# Fitting a minibinder to a CopG family regulator

The surface we are looking at has two parts: an exposed strand near the target's N terminus, and a neighbouring stretch of helices where hydrophobic side chains lie among lysines. It belongs to a CopG family transcriptional regulator from Candidatus Lokiarchaeota. Our 66-residue minibinder covered it with three helices and a strand that paired with the target's own.

Here is the target: MTETTRTTVTLSKISMNQVKELVGVFGSTPASVISRIVEHFFDYGKFDDVIEKMKAKKRELYPPDDTIINNKINNLFKGVNKIPFNEFIDFLQVDKTHVLENIHIWADKYNIRIVENLVIKNSD

And here is the starting binder: QSIKEEHMEEGKELMQDPEVRKDFEKRFGSGIEAIKLMRLSVDITHALFFGSDEEDTESVDVEFES

Here is the predicted structure of the unmutated complex.
């Protein structure tokens, strides 16, 4: 039995509708259509430059392992729901200016918001 | 210009290469649909790396073999 990794894929409704239009052609479910498309995109070497640029940008915006960052954030907010922004940046070892420029990505990804000079975690 | 738009333009440039178009046609079918599939491929891959910044979204759990 082959090991699998389950990942939640979130797309715009327009893109998801295009995936759904391919059900019955490239797979029996939207999930299998997405899996087949991703497999081809990663296996066909002509897109390697595009993929490497995406990987490089992700490393710039996020540390290499989202699980590690998510764990660090959860540990940082144990017992508190507010942390000074500079302490947040120093603890995570990320670029302050880059986070501020991409705050919507960070807010959505890690369920945080920035108010004045504080980072606030939206859930316990 | 957004990260997604930059990568989309790179994908479009790659589709000008006849070898790239032939491989898409071989795997997915021919013609205009290959270009549409390329655009969808970039959208999906971008979403895997960065998530979606759109307001209207849907999510699905996808299993990948390792």
């Amino acid at each position: 039995m082959t090991e699998t990794t389950r990942t939640t894929v979130t797309l715009s409704k327009i893109s998801m509708n295009q995936v759904k239009e391919l059900v019955g052609v490239f797979g029996s479910t939207p999930a299998s259509v997405i899996s087949r498309i991703v497999e081809h995109f990663f296996d066909y070497g002509k897109f390697d430059d595009v993929i490497e640029k995406m990987k490089a940008k992700k490393r710039e915006l996020y540390p290499p392992d989202d699980t590690i960052i998510n764990n660090k954030i959860n540990n940082l907010f144990k017992g508190v729901n507010k942390i000074p922004f500079n302490e947040f940046i120093d603890f995570l070892q990320v670029d302050k200016t880059h986070v501020l420029e991409n705050i919507h990505i960070w807010a959505d990804k890690y369920n945080i918001r920035i108010v004045e000079n504080l980072v606030i975690k939206n859930s316990d | 210009q957004s990260i997604k738009e930059e990568h989309m333009e790179e994908g479009k440039e790659l589709m000008q290469d006849p070898e790239v178009r032939k491989d898409f046609e071989k795997r997915f079918g021919s013609g205009i649909e290959a270009i549409k599939l390329m655009r969808l491929s970039v959208d999906i891959t971008h979403a895997l790396f960065f998530g979606s910044d759109e307001e209207d979204t849907e999510s699905v759990d996808v299993e990948f073999e390792s």

Every structure and every effect on binding here came from a computer model's assessment of the interface, and none was measured. A script chose the mutations, and each design was compared with the baseline, the best design up to that point. Mutations were carried forward only when their design became the baseline.

## The helical face and its lysines

We began with E10S + L40Y, which our model estimated diminished binding. In the binder's first helix, E10 had formed a salt bridge with target K53, while L40, in the third, had nestled among target S15, Q18, V19 and I37. Serine gives up the charge and tyrosine demands more room, so either could have mattered, but the model could not place this design reliably.

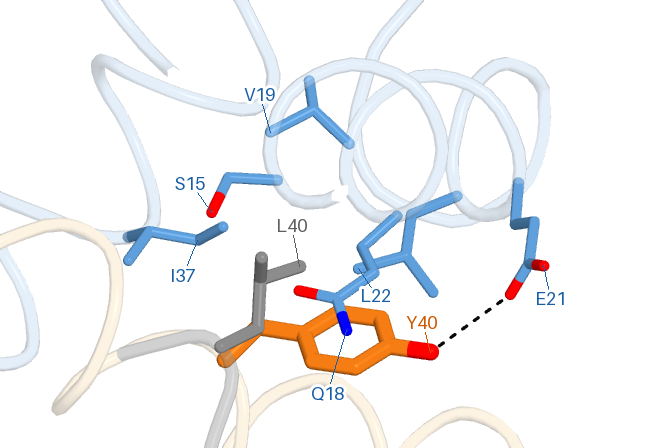
Binder mutation L40Y, with the old side chain in gray, the new one in orange, and target residues including Q18, V19 and I37 in blue. Throughout, dashed lines are the polar contacts of just the one model drawn; the text counts only contacts that most of the models share.

Next came L37I + T45W + E58F + V62H, which probably left the binder holding less tightly, according to the prediction. Again the placement was uncertain. Binder L37 had touched target F26, and binder T45 had sat against target F41, F42 and M54. On the binder's strand, E58 had paired with target K20, and V62 had occupied a largely hydrophobic patch around target V9, A31 and I34. Crowding and lost charge were both plausible causes.

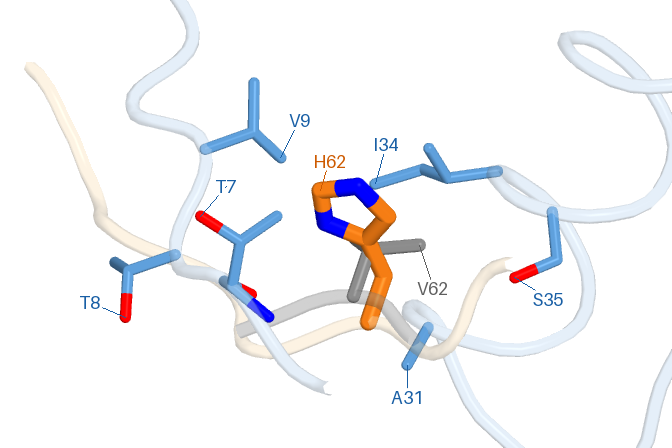
Binder mutation V62H beside target V9, A31, I34 and S35.

The takeaway for I3L + H7F was that predicted binding improved, giving us a new baseline. Both sit in the binder's first helix. L3 still leaned on target K57, while F7 kept histidine's contacts with target K53 and M54 and added V50. A nonpolar ring may have suited that patch better, even as binder D17 and E19 lost their salt bridges to target K46.

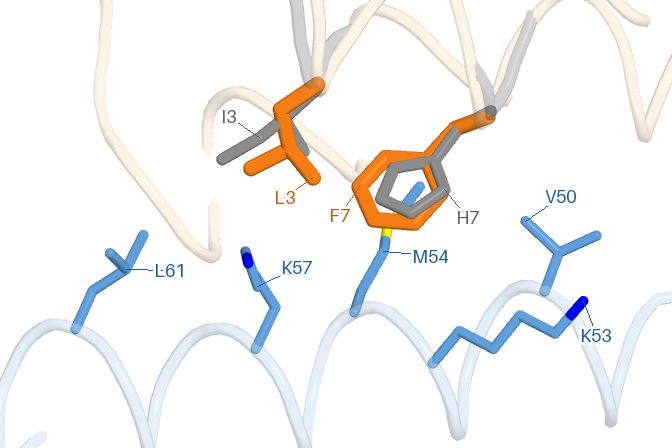
Binder mutations I3L + H7F beside target V50, K53, M54 and K57.

With F49G + D56E, the computed outcome was a less stable complex. Binder F49, late in the third helix, had rested against target F42, M54, K55 and K58; glycine offered only a backbone hydrogen bond to K58. In the binder's following loop, E56 held target K13 as aspartate had, so the missing ring seemed the likelier cause.

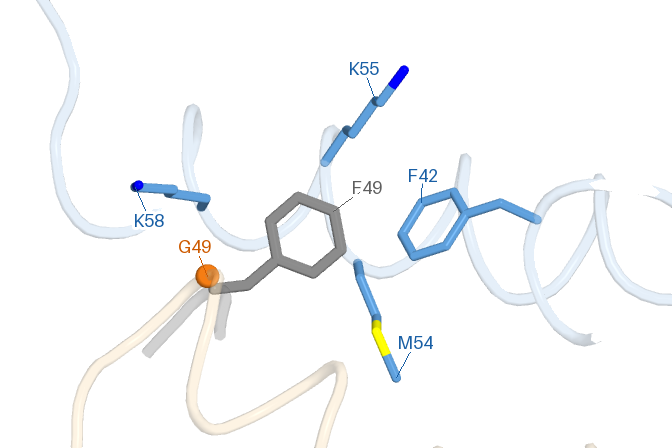
Binder mutation F49G beside target F42, M54, K55 and K58.

Our model estimated that L14M + E54K weakened binding. In the first helix, binder M14 kept target F47 and reached K46, while the binder's loop position 54 stayed against target S12. The losses came elsewhere, as binder M38 left target F47 and binder F49 left target K58. The mutated sites themselves explained little.

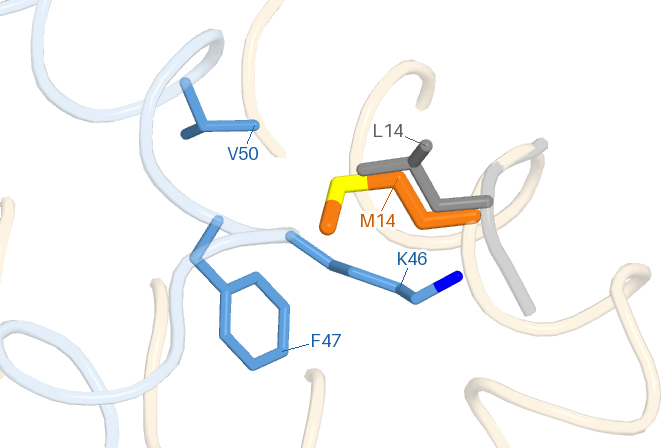
Binder mutation L14M beside target K46, F47 and V50.

F7Y + E65P probably tightened binding, by the model's reckoning, and became the baseline. Binder Y7 retained target K53 and M54 but lost V50. Near the binder's strand end, P65 only grazed target E3 and T4, much as glutamate had. Its neighbour S66, however, settled against target E3 and gained a hydrogen bond to target T5. Proline restricts the backbone and may have steadied that end.

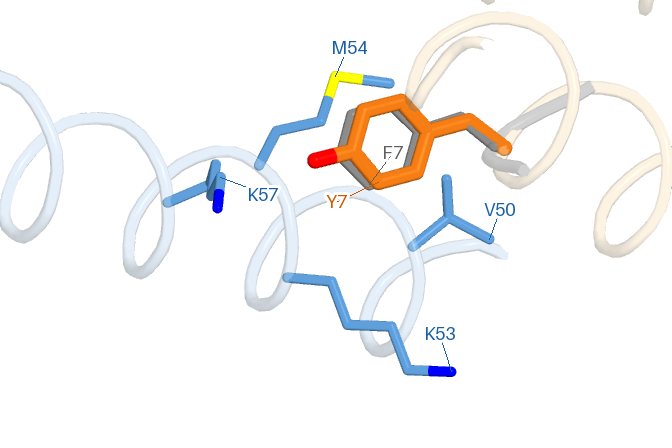
Binder mutation F7Y beside target V50, K53 and M54.

For Y7F + V42F + S52N, the message was that modelled binding deteriorated. The binder's third-helix F42 kept target F41 and extended to V50 and M54, while binder positions 7 and 52 kept their partners. Meanwhile, binder F49 lost target K58 and binder E54 lost target S12. Perhaps the added ring displaced its neighbours.

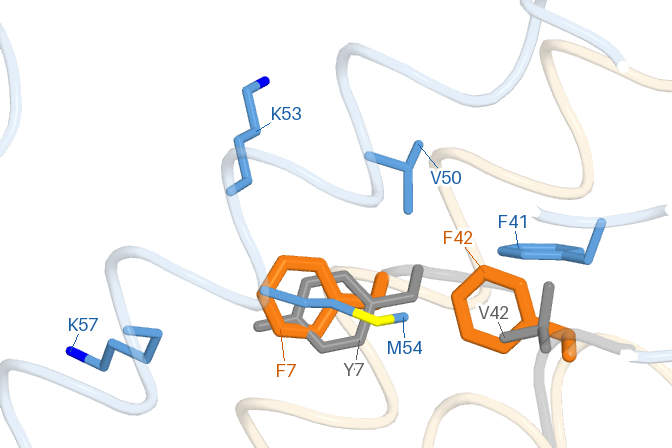
Binder mutations Y7F + V42F beside target F41, V50, K53 and M54.

## The strand pair and the aromatic patch

The predicted outcome of Y7F + L14I + F49M + F64L was a more stable complex, and all four were carried forward. Binder F7 regained target V50, and binder I14 touched target K46 as well as F47. Binder M49 gave up target F42, and L64 on the binder's strand gave up target T7 while keeping S35 and V38. In the second helix, binder F24 and F28 gained backbone hydrogen bonds to target H40 and R36, respectively. That helix may have seated better, though no single mutation could be credited.

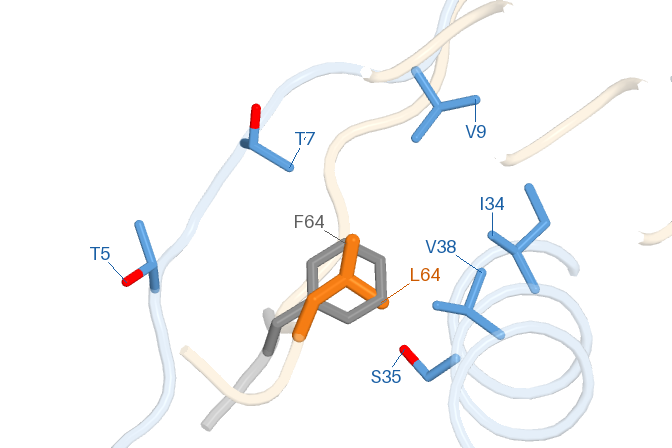
Binder mutation F64L beside target T5, T7, S35 and V38.

Our model estimated that D23Y + L40Q + S41Y greatly diminished binding, and it found no dependable placement. In the second helix, binder D23 had hydrogen-bonded to target Y44. In the third, binder L40 had covered target V19 and I37, and binder S41 had faced target F41. Adding two large rings and putting a polar amide against hydrophobic residues could have disturbed both helices.

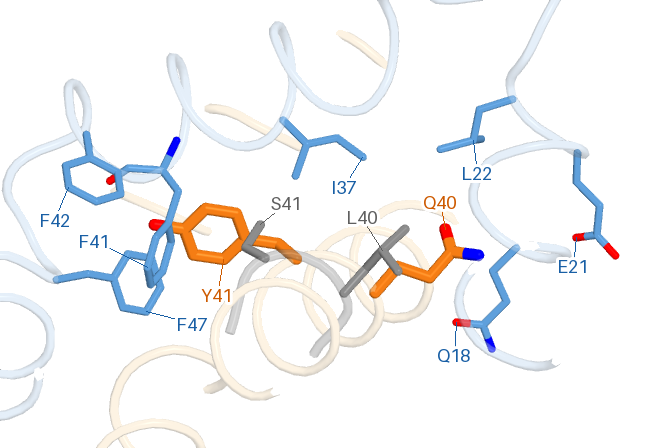
Binder mutations L40Q + S41Y, laid onto the earlier design's pose, beside target Q18, I37, F41 and F47.

In the prediction, L3I + D23E + S30T + D43N probably left the binder far more loosely attached. Binder I3 still met target K57, and binder N43 still bonded to target S15, while loop residue T30 lost a faint contact with target F26. Binder E23 stayed against target Y44 without the hydrogen bond, and the backbone bonds to target H40 and R36 vanished. Glutamate's extra carbon may have spoiled the geometry despite preserving the charge.

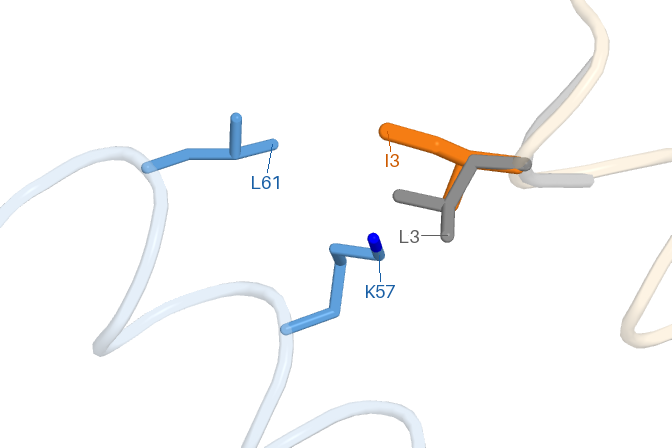
Binder mutation L3I beside target K57 and L61.

The takeaway for L3Y + F50V + E58A was that predicted binding deteriorated sharply. Binder Y3 kept target K57. At the third helix's end, however, binder F50 had spread across target M54, K57, K58 and L61, a surface valine scarcely reached. Binder A58 preserved the strand pairing but lost the salt bridge to target K20. Either loss could have contributed, as could the hydrogen bonds lost at target H40 and Y44.

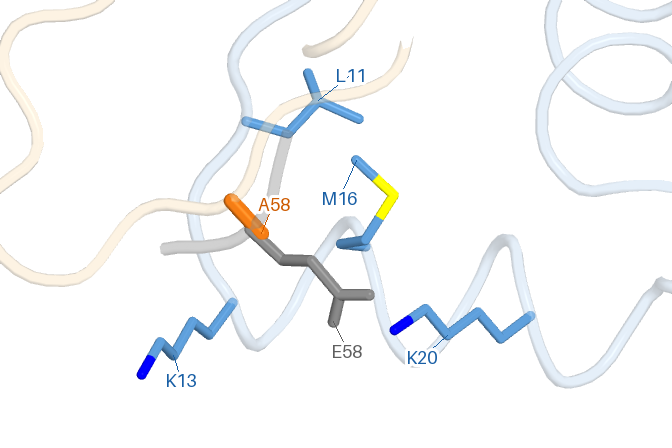
Binder mutation E58A beside target L11, M16 and K20.

For G11A + L48M + S52N, the computed result was a stabilized complex, which became the baseline. Binder A11 set a methyl group against target F47, which glycine had hardly touched; alanine also favors a helix. In the loop, binder N52 added a hydrogen bond to the backbone of target T10. Binder M48 surrendered leucine's contacts with target V9 and V38. The gains may have outweighed that loss, although S52N had also appeared in a losing design.

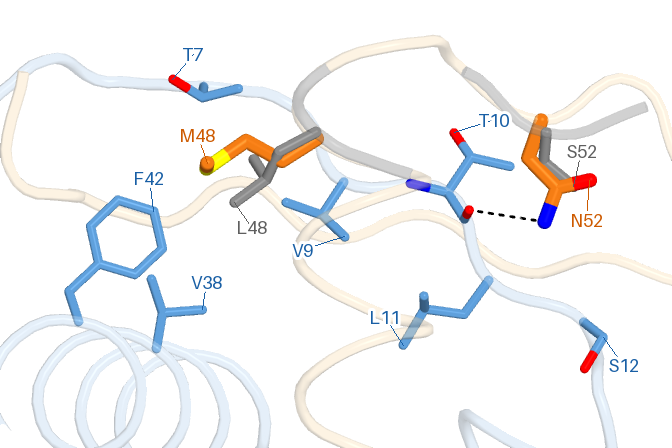
Binder mutations L48M + S52N beside target V9, T10, V38 and F42.

## Under the first and second helices

Our model estimated that E10M + R27Y + S59D reduced binding. Binder M10 lay against target V50 and K53 but could not form the salt bridge. In the second helix, binder position 27 moved from target Y44 to R36 and H40, and that helix's neighbouring residues lost backbone bonds. On the strand, binder D59 kept its bond to target T10 and added contact with T8, so the helices seemed the likelier source of trouble.

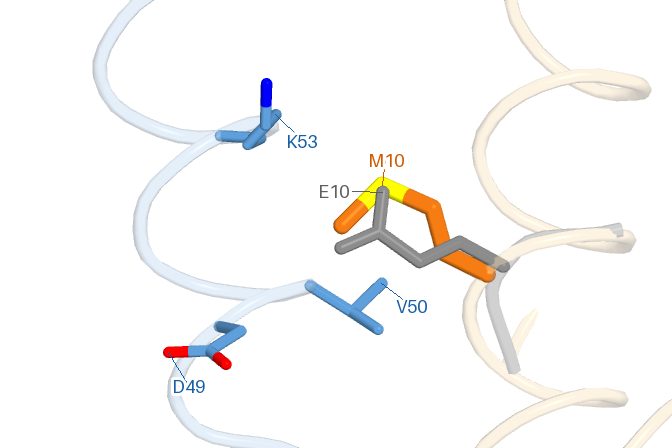
Binder mutation E10M beside target D49, V50 and K53.

F7L + H46L probably made binding much weaker, as modelled. Binder L7 touched the same target V50, K53 and M54, and binder L46 in the third helix made fuller contact with M54. Those local contacts did not explain the drop. Farther away, binder D23, F24 and F28 lost hydrogen bonds to target Y44, H40 and R36, suggesting a shift in the second helix.

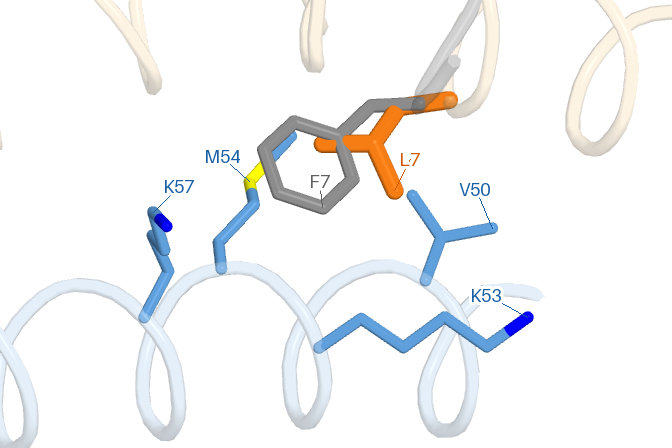
Binder mutation F7L beside target V50, K53 and M54.

For D23E + S30I + I32Q, the upshot was a steep fall in expected binding. Once again, binder E23 failed to hydrogen-bond to target Y44. In the binder's adjoining loop, I30 gained target F26, but Q32 abandoned target L22 and F26. The new hydrophobic contact apparently did not compensate for those losses.

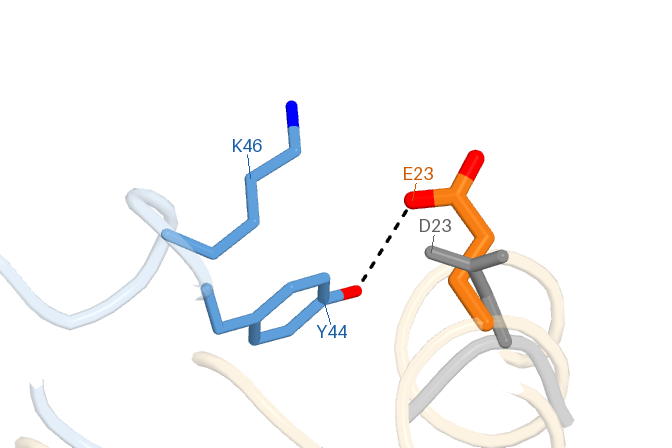
Binder mutation D23E beside target Y44 and K46.

## Hydrophobic seats along strand and helix

The modelled outcome of D23I + L64K was a strongly destabilized complex. Binder I23 touched target Y44 with a side chain unable to hydrogen-bond. Binder K64 kept its backbone pairing with target T5 but lost leucine's contacts with target T7, S35 and V38. Both sites plausibly suffered, one from losing a polar group and the other from acquiring a charge.

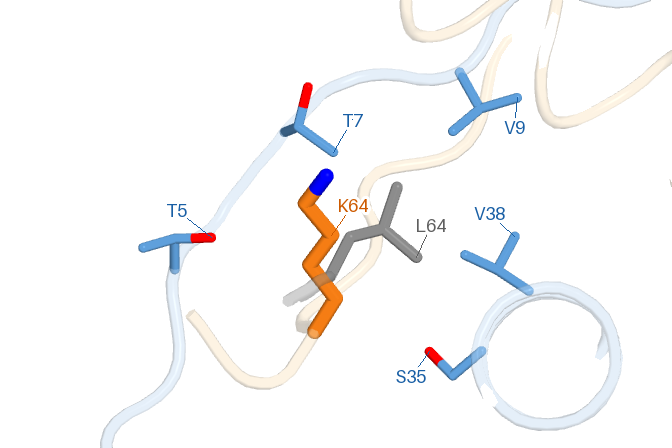
Binder mutation L64K beside target T5, T7, S35 and V38.

Our model estimated that G29I + S41F + D56W lowered binding. In the binder's loops, I29 merely brushed target H40 and W56 kept the backbone bond to target K13. Binder F41 reached beyond serine's partner, target F41, to target F42, F47 and I51. Yet binder F24 lost target F47 and its bond to H40, so the new ring may have competed for occupied space.

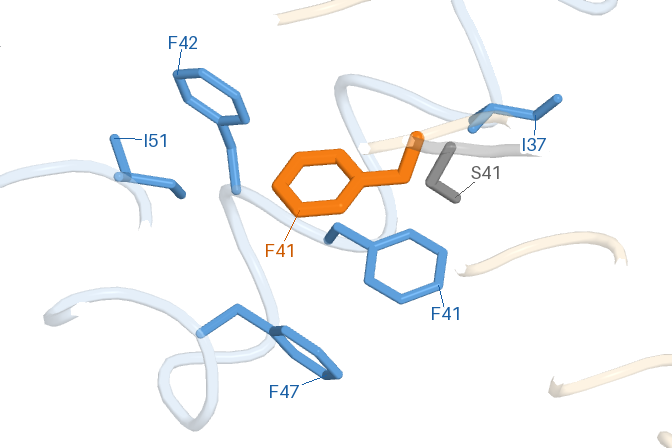
Binder mutation S41F beside target F41, F42, F47 and I51.

F24L + M48V probably left the binder with a far weaker hold, the prediction said. Binder F24 had spanned target H40, Y44 and F47, whereas leucine reached only H40 and made neither of the former backbone bonds. Binder position 48 made only glancing contact before and after, which pointed toward the lost ring.

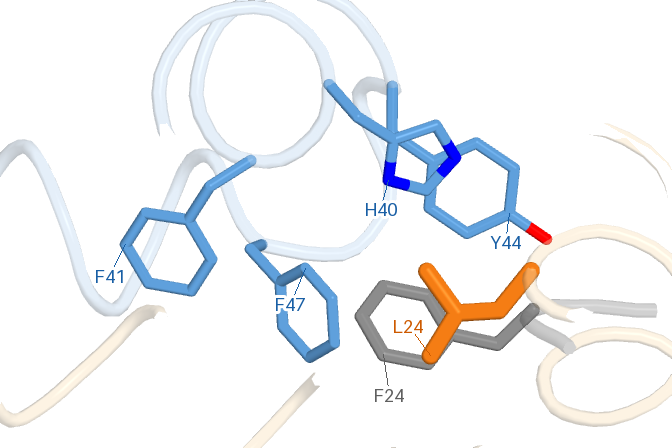
Binder mutation F24L beside target H40, Y44 and F47.

The takeaway for E10F + V62W was that computed binding deteriorated badly. Binder F10 added contact with target D49 but forfeited the salt bridge to K53. Binder W62 kept target A31 and I34 and spread onto T7, V9, S35 and V38, while binder M49 no longer lay against target K55 and K58. Lost charge or a bulky wedge under the strand could have outweighed the wider contact.

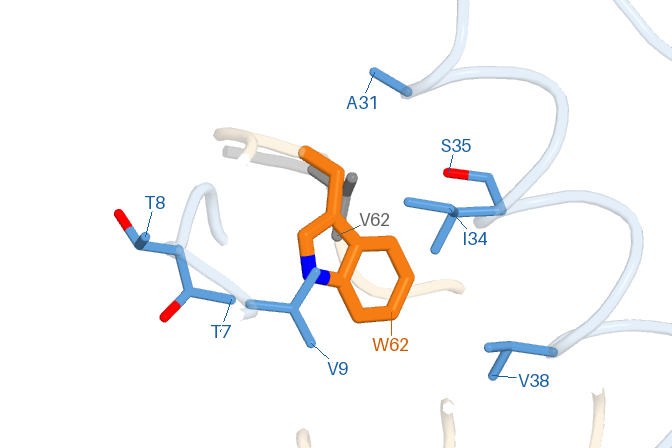
Binder mutation V62W beside target T7, V9, I34 and V38.

## The interface as a whole

The best design was the baseline established by G11A + L48M + S52N, and it was predicted to bind far better than the start. Altogether it carried I3L + H7F + G11A + L14I + L48M + F49M + S52N + F64L + E65P.

Here is its sequence: QSLKEEFMEEAKEIMQDPEVRKDFEKRFGSGIEAIKLMRLSVDITHAMMFGNDEEDTESVDVELPS

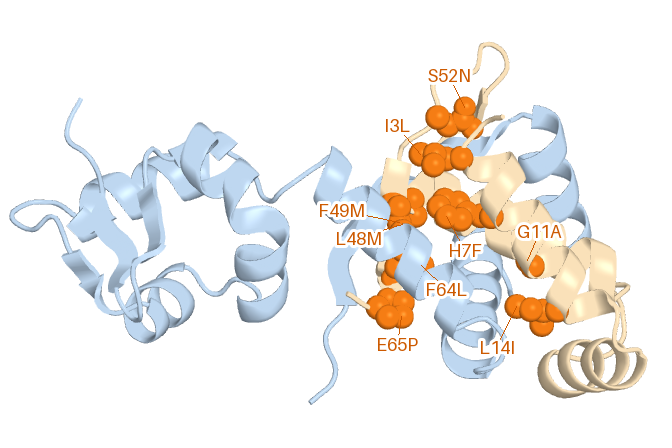
The final complex, with the target in pale blue, the binder in pale orange, and side chains that differ from the start as orange spheres.

So what does this target want? Because mutations came in groups, each preference is an inference. The predictions favored a binder strand paired along target T5 to L11, with compact V62 and nonpolar L64 facing the target's helix. On the helical face, they favored aromatic rings at binder positions 7, 24 and 50, alanine at 11 against target F47, leucine at 40, and phenylalanine or methionine at 49. Among polar contacts, they favored binder D23 bonded to target Y44, since every design replacing it fared far worse, and binder E10 and E58 paired with target K53 and K20.

They disfavored designs that removed those acids, shrank those rings, made binder positions 32, 40 or 64 polar, or put large rings at binder positions 41, 42, 45 or 62. A bigger side chain often touched more of the target while other residues lost their hold, so the predictions favored filling small gaps and keeping the second helix seated against target R36, H40 and Y44.